The target was a type II toxin-antitoxin system PemK/MazF family toxin from Streptosporangiales, possibly one domain of it: MPHPSDPPKRGEIYWVDHNPARGSEQAGMRPGVIISRDSFNSRMRVVVVATMTSQVKPSLTKVAVMLPRNQPLKKEGQILSFQIMTIDKARLGGYMGCLDKNQIEDLKESLRFVWDL
The starting binder, and the first reference, was a nanobody, numbered here sequentially along the chain: QVQLVESGGGLVQAGGSLRLSCAASGRNFSDGVMAWFRQAPGKEREFVAAVLADGGTLYADSVKGRFTISRDNAKNTVFLQMNSLKPEDTAVYYCAATVEDIDFIEVGEMDYWGQGTQVTVSS

Backbone model:
Amino acid sequence: MPHPSDPPKRGEIYWVDHNPARGSEQAGMRPGVIISRDSFNSRMRVVVVATMTSQVKPSLTKVAVMLPRNQPLKKEGQILSFQIMTIDKARLGGYMGCLDKNQIEDLKESLRFVWDL
Amino acid sequence: QVQLVESGGGLVQAGGSLRLSCAASGRNFSDGVMAWFRQAPGKEREFVAAVLADGGTLYADSVKGRFTISRDNAKNTVFLQMNSLKPEDTAVYYCAATVEDIDFIEVGEMDYWGQGTQVTVSS
């Protein structure tokens, strides 16, 4: 049973509209994971999300986070820590699930690597 | 053999309404996604709306509040009610479906496509 938060919380995954297509991206609805911290999400009209893909590339070790099938999406996928965007909360689609604590820590490490922090 | 057949397209003045239907045959799609995409001349096919296996609905930002998708599983049919139509909505509208539920609703992830129905919105 989905349990979306209001305001959205870090680690929650939502449908995000990618119309129109950009570069090699296909147009459509894709999952995006909230990466902005909870205090930011509660105070701002926007959140920051990282894009996800079903086209997994195992060579993207430090700049992406592998998600096994059913943890939490139906198929395996990858969070692309270098593809982040700011999204008005009103543009978030339906709730899809939430990362577990270990996955959130992996995401933090990946973001830290991408930003050299 | 699986077929998706769209109907309900046509010419309408800006501000008007149309209702599209897509009848599926050859396979039941109640466990999957049924969706509408559209393609304007010279542009890429883009997502419009989807109804998920659990009954949830998704809309492109450009159509939110104006379009409503619904599904009748008993008739294996999906509908798109289009209100407050704008000239920018002019396109060929395609029905698409998946056999199983999915987490990415994109052109490359759809299992079956209809042949499309033209919607033309005049100013």
Both the structures and the changes in binding described here were computed by a model that judges predicted interfaces; none was measured.

The first mutant carried D103F and E109Y, both in CDR3. In the reference, the binder's Asp103 lay against Leu73, Lys74 and Met96 of the target, formed a salt bridge with Lys74, and hydrogen-bonded through its side chain to the backbone of Lys74 and Lys75. Glu109 made only marginal contact with the target's Ser54. The double mutant was predicted to bind far worse, and the reference was kept. The model found no well-defined placement for either new side chain. A likely contributor is that Phe, being uncharged, cannot replace the Asp103 salt bridge, although the two mutations were not separated.

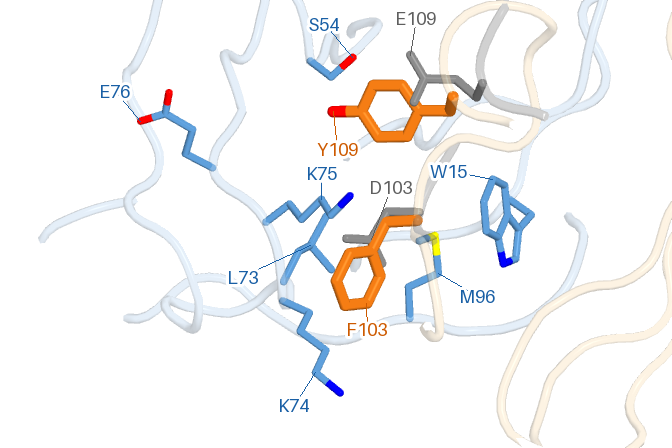
Close-up of D103F and E109Y, with the old side chains in gray, the new ones in orange and the target's Trp15, Ser54, Leu73, Lys74, Lys75, Glu76 and Met96 in blue. The close-ups each come from a single predicted structure, whose polar contacts are dashed; some don't hold up in repeat predictions, and the text doesn't count them.

The next mutant combined L52G in CDR2 with I105V in CDR3. Leu52 rested on the target's Trp15. Ile105 touched the same tryptophan, and its backbone was hydrogen-bonded to the backbone of the target's Met29. With both mutations in place, the modelled interaction became much weaker, so the reference did not change. Neither residue settled into a reliable position. Gly has no side chain with which to cover Trp15, which may explain part of the loss, but the share due to I105V could not be told from this pair.

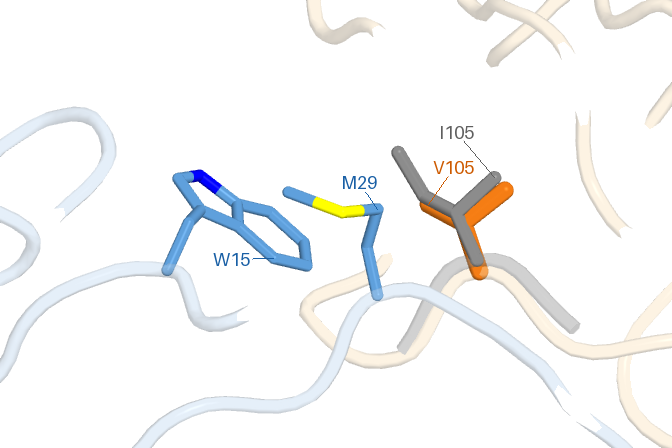
Close-up of I105V, with the target's Trp15 and Met29 drawn.

L52I, Y59R and D103L were then introduced together into the same reference. Leu52 again started on Trp15 and Asp103 on its Lys74 site, while Tyr59, in CDR2, only grazed the target's Met29. This triple mutant was also predicted to bind far worse and was not carried forward. None of the three new residues had a dependable modelled position. Leu at 103 is uncharged and could not have paired with Lys74, a plausible part of the problem; the effects of L52I and Y59R remained unresolved.

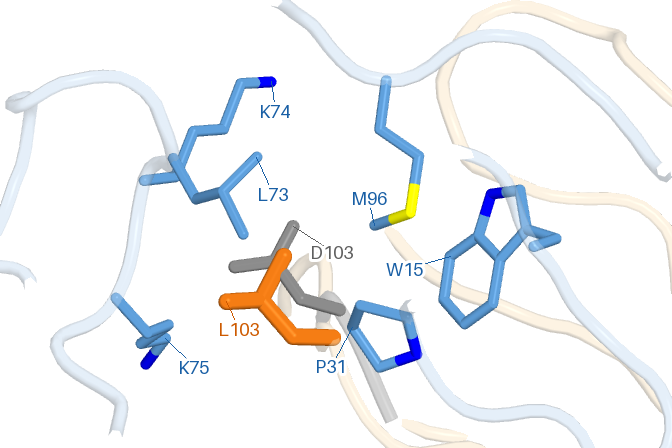
Close-up of D103L, with the target's Trp15, Pro31, Leu73, Lys74, Lys75 and Met96 drawn.

Two CDR3 mutations followed, D101S and F104W. Asp101 touched the target's Lys74 and formed a salt bridge with it. Phe104 was in contact with Arg30, Pro31, Met52, Thr53 and Ser54. This mutant was predicted to bind better than the starting design and became the new reference. Ser101 still touched Lys74, without the salt bridge. Trp104 kept all the contacts of Phe104, reached Leu73 and Lys75 as well, and gained a side-chain hydrogen bond to the backbone of Met52. Elsewhere, the binder lost the Phe47 backbone hydrogen bond to Asn19, the Asp103 hydrogen bond to the backbone of Lys75, and the contact between Glu106 and Gln26. The larger aromatic surface of Trp probably helped, but D101S was present too and may have contributed.

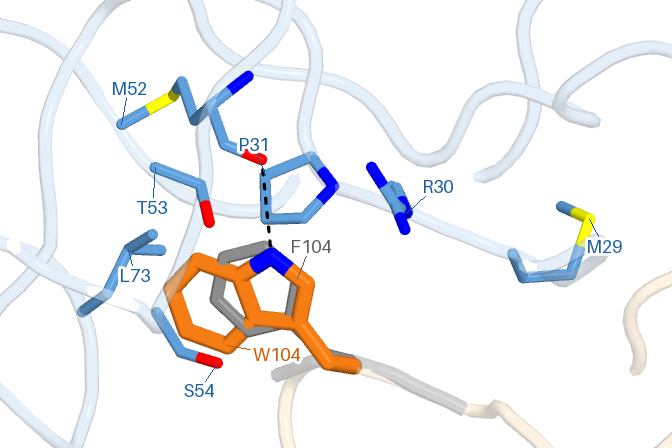
Close-up of F104W, with the target's Met29, Arg30, Pro31, Met52, Thr53, Ser54 and Leu73 drawn.

Against this new reference, D103N was paired with E106V. Asp103 retained its salt bridge with Lys74 and its side-chain hydrogen bond to that residue's backbone, while Glu106 touched the target's Arg30 and formed a salt bridge with it. The predicted binding was essentially unchanged, and the reference stayed as it was. Asn103 gave up the salt bridge but hydrogen-bonded to the backbone of both Lys74 and Lys75. Val106 touched Gln26, Gly28 and Arg30. Ser101 gained a hydrogen bond to Lys74, whereas Trp104 lost its contact with Lys75. Asn is uncharged but still polar, which may be why it could stand in for Asp here; a gain from one mutation hiding a loss from the other cannot be excluded.

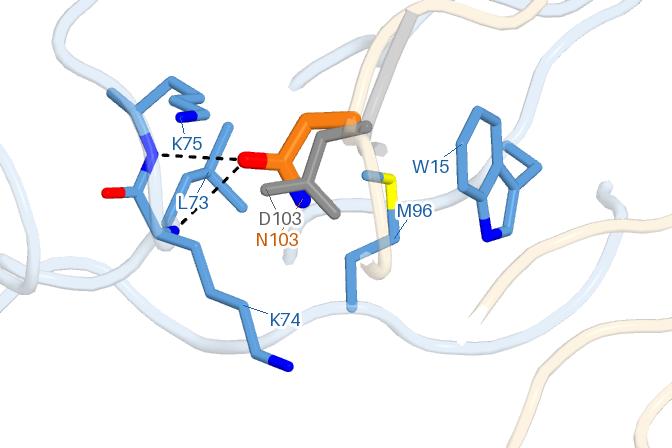
Close-up of D103N, with the target's Trp15, Leu73, Lys74, Lys75 and Met96 drawn.

L52F and S101L came next. In the reference, Leu52 covered Trp15 and Ser101 sat against Lys74. The modelled interaction weakened greatly, and the mutant was set aside. Phe52 still lay on Trp15, but Leu101 made only slight contact with Lys74, and Trp104 no longer touched Lys75. A nonpolar Leu is a poor partner for a charged lysine, which might account for some of the change. The contacts alone do not explain so large a drop.

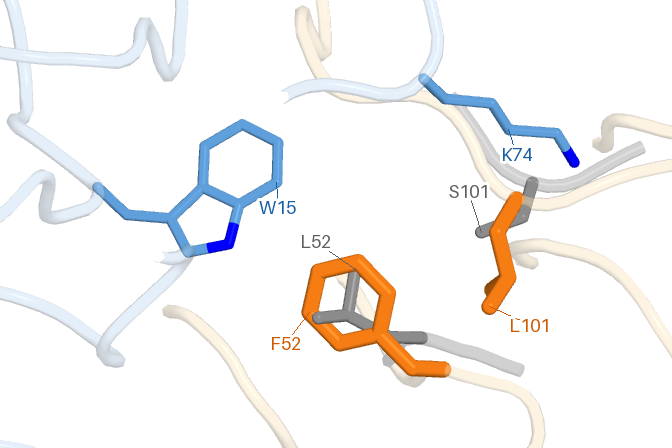
Close-up of L52F and S101L, with the target's Trp15 and Lys74 drawn.

Another mutant joined L58I in CDR2 to S101K in CDR3. Leu58 touched the target's Trp15 and Met29, and Ser101 again started against Lys74. The pair was predicted to bind worse than the reference, which was retained. Ile58 preserved both contacts of Leu58. Lys101 had little contact with Lys74, Asp103 lost both its contact and its salt bridge with that lysine, and Phe47 moved off Gly28. The binder's Glu100 did gain a salt bridge with Lys74. Placing a positive charge at 101, near the target's own lysine, probably disturbed this corner through repulsion.

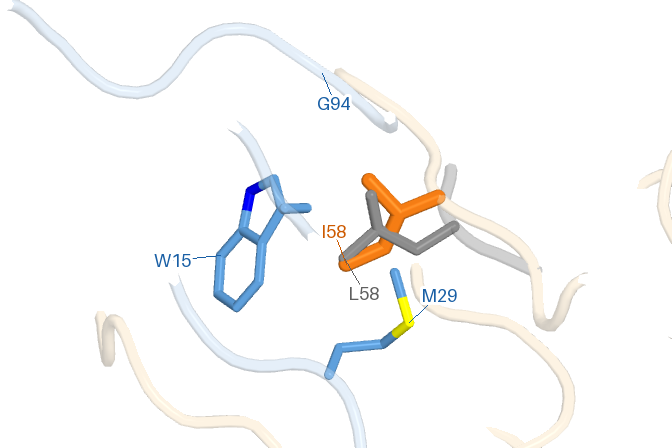
Close-up of L58I, with the target's Trp15, Met29 and Gly94 drawn.

Y59R, S101A and I105V were tried together. Tyr59 brushed Met29, Ser101 touched Lys74, and Ile105 combined contact with Trp15 and a backbone-to-backbone hydrogen bond with Met29. The modelled interaction grew weaker, leaving the reference in place. Arg59 had no lasting contact with the target, but Ala101 still touched Lys74, and Val105 kept both the Trp15 contact and the hydrogen bond. These small changes in contact do not explain the result, nor do they show which mutation was responsible.

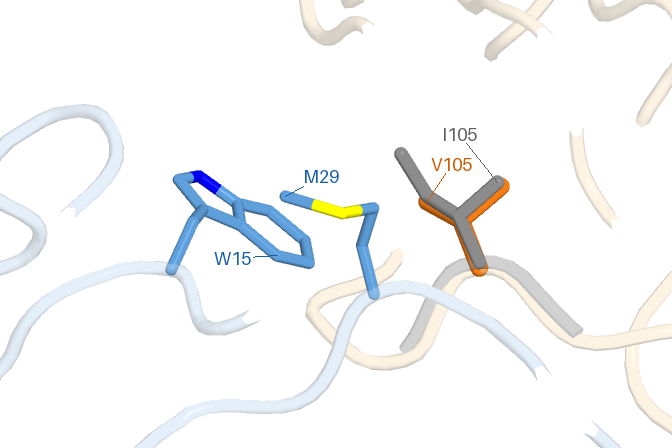
Close-up of I105V, with the target's Trp15 and Met29 drawn.

In the mutant with D103E and E109D, the acidic residues at both positions were exchanged for each other's type. Asp103 held its salt bridge with Lys74, and in this reference Glu109 formed one with the target's Lys75. The mutant was predicted to bind worse and was not adopted. Glu103 still touched Leu73, Lys74 and Met96 and hydrogen-bonded to the backbone of Lys74 and Lys75, but its salt bridge was gone. Asp109 had no stable contact, Ser101 came away from Lys74, and Trp104 came away from Lys75. Asp is shorter than Glu, so it may simply not have reached Lys75 from position 109.

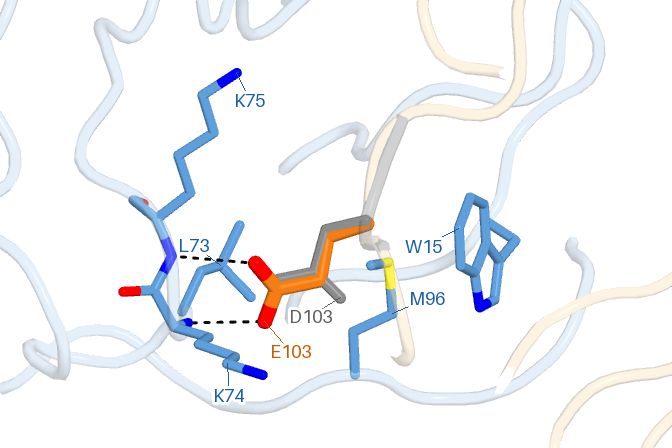
Close-up of D103E, with the target's Trp15, Leu73, Lys74, Lys75 and Met96 drawn.

S101G and I105T altered two CDR3 positions already described: Ser101 against Lys74, and Ile105 on Trp15 with its backbone bonded to Met29. Predicted binding fell sharply, and the reference was unchanged. Neither Gly101 nor Thr105 had a trustworthy modelled position. Thr is more polar than Ile and may suit the Trp15 surface less well, though S101G could equally have contributed.

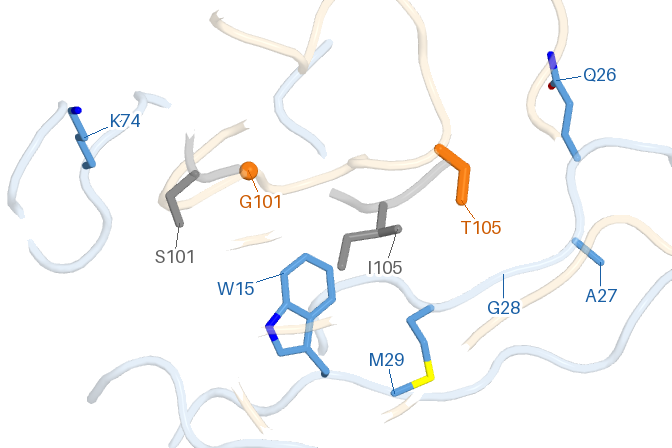
Close-up of S101G and I105T, with the target's Trp15, Gln26, Ala27, Gly28, Met29 and Lys74 drawn.

L58M was combined with E109H. Leu58 bridged Trp15 and Met29, and Glu109 was salt-bridged to Lys75. This mutant, too, was predicted to bind far worse than the reference and was dropped. The model gave no firm placement for Met58 or His109. Histidine lacks the negative charge of Glu and so could not have preserved the salt bridge with Lys75; how much L58M added is unknown.

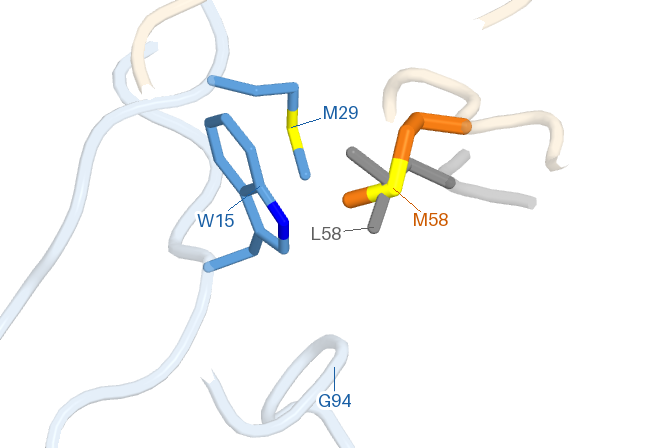
Close-up of L58M, with the target's Trp15, Met29 and Gly94 drawn.

The mutant with Y59P, I102V and G108S changed three residues at the edge of the interface. Tyr59 had marginal contact with Met29, Ile102 with Trp15, and Gly108 with Gln26. It was predicted to bind better and replaced the reference. Pro59 made no steady contact, and Val102 only skimmed Trp15 and Lys74. Ser108 formed a hydrogen bond to Gln26 through its backbone and another through its side chain. The hydroxyl group that Ser adds is a reasonable source of some of the gain, but the three mutations were never tested apart.

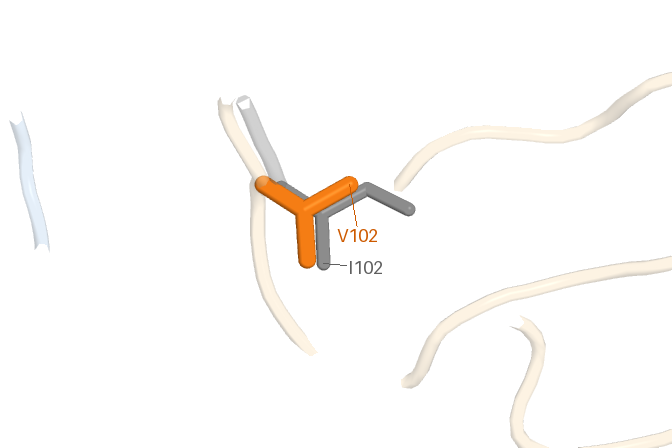
Close-up of I102V, with no target residue close enough to be drawn.

L58Y, V102T and I105F were added to this newer reference, in which Leu58 and Ile105 both touched Trp15 and Met29, Ile105 kept its backbone hydrogen bond to Met29, and Val102 lay at the margin near Trp15 and Lys74. The modelled interaction became far weaker, and the reference held. No reliable position emerged for any of the three. Tyr and Phe are bulkier than the residues they replaced and may not have fitted at 58 and 105, but the result cannot be assigned to either.

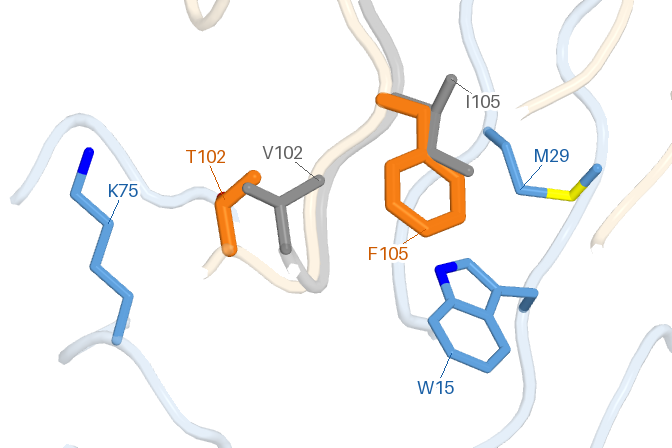
Close-up of V102T and I105F, with the target's Trp15, Met29 and Lys75 drawn.

A further triple mutant carried L52R, S101T and S108N. Leu52 began on Trp15, Ser101 on Lys74, and Ser108 with its two hydrogen bonds to Gln26. It was predicted to bind much worse and was not kept. Arg52 still touched Trp15 and Thr101 still touched Lys74, but Asn108 barely met Gln26 and formed neither hydrogen bond. Asp103 lost its contact and salt bridge with Lys74, and Trp104 its contact with Lys75. The lost polar and charged interactions fit the weaker prediction, without showing which mutation caused them.

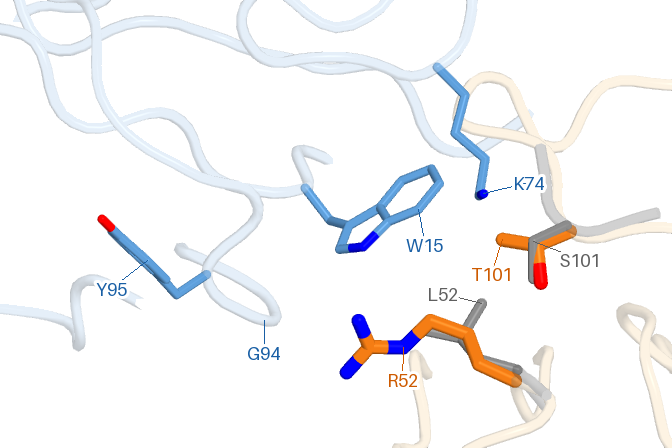
Close-up of L52R and S101T, with the target's Trp15, Lys74, Gly94 and Tyr95 drawn.

V102L and V107Q were introduced at two CDR3 positions with little contact: Val102 beside Trp15 and Lys74, and Val107 beside Gln26. This mutant was predicted to bind worse, so the reference remained. Leu102 kept the same faint contacts, Gln107 had no steady one, and Ser101 lost its contact with Lys74. Changes this minor offer no clear explanation.

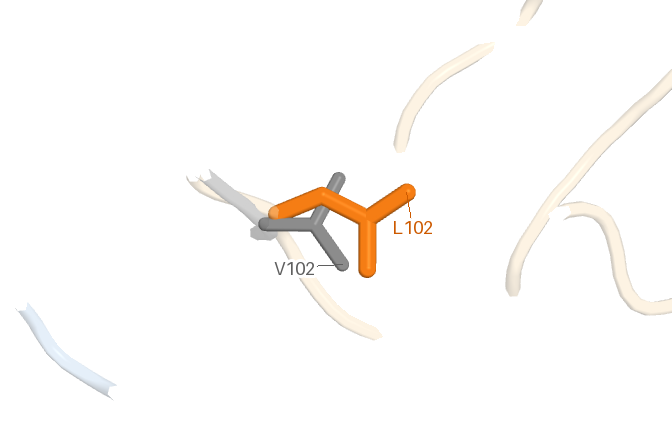
Close-up of V102L, with no target residue close enough to be drawn.

L52T, S101P and D103W were also combined. Leu52 covered Trp15, Ser101 touched Lys74, and Asp103 had its salt bridge and side-chain hydrogen bond at Lys74. Predicted binding dropped heavily, and the reference was not replaced. None of the new residues was placed with confidence. Trp, like the other uncharged residues tried at 103, cannot form a salt bridge with Lys74, which probably mattered, though L52T and S101P may have done harm as well.

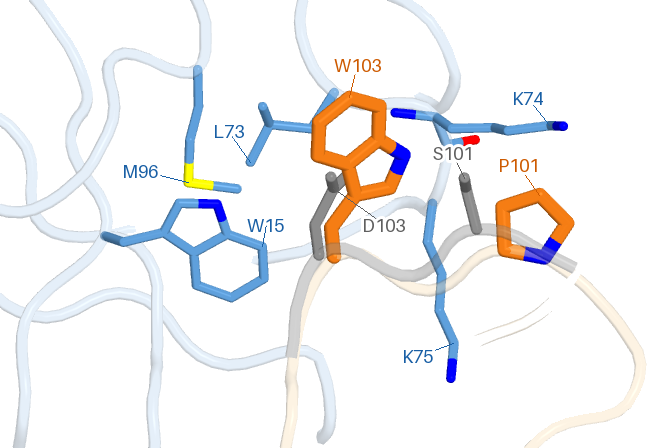
Close-up of S101P and D103W, with the target's Trp15, Leu73, Lys74, Lys75 and Met96 drawn.

The overall best design was therefore the reference carrying D101S, F104W, Y59P, I102V and G108S. It was predicted to bind far better than the starting nanobody, with moderate confidence in its modelled interface. Its sequence was: QVQLVESGGGLVQAGGSLRLSCAASGRNFSDGVMAWFRQAPGKEREFVAAVLADGGTLPADSVKGRFTISRDNAKNTVFLQMNSLKPEDTAVYYCAATVESVDWIEVSEMDYWGQGTQVTVSS

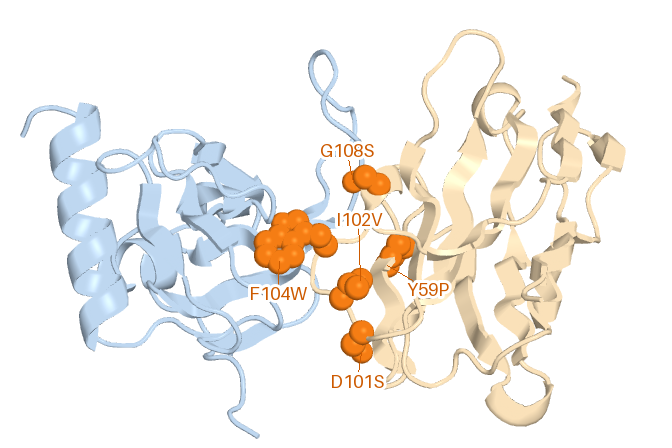
The whole final complex, with the target in pale blue, the binder in pale orange and the side chains that differ from the start shown as orange spheres.

Taken together, the predictions favored a binder that covers the target's Trp15 and Met29 with medium-sized nonpolar side chains. Leu52, Leu58 and Ile105 filled this role, and every mutant that altered one of them was predicted to be worse, although always in combination with other mutations. Contact alone was not sufficient: Phe and Arg at 52 still touched Trp15 in mutants that fared badly.

Beside this patch, the target's Lys74 and Lys75 favored acidic partners. At 103, Asp served best; Asn was tolerated alongside E106V, Glu appeared in a weaker mutant, and Phe, Leu and Trp appeared only in much weaker ones. Glu suited 109, where neither Asp nor His preserved the salt bridge with Lys75. At 101, small, polar Ser was favored in the later designs, and its replacements, including Lys, all came in weaker mutants.

A large aromatic residue, Trp, was favored at 104, across Arg30, Pro31, Met52, Thr53 and Ser54, and Ser at 108 suited Gln26. Glu106 paired with Arg30, but Val was tolerated there alongside D103N. In the framework, Asp61 formed a salt bridge with the target's Arg91 despite lying close to the like-charged Asp17, and the Lys64 side chain hydrogen-bonded to the backbone of Ala90; neither was tested by mutation. The predictions advise against uncharged, bulky residues at 103, positive charge at 101, and disruption of the nonpolar cover over Trp15.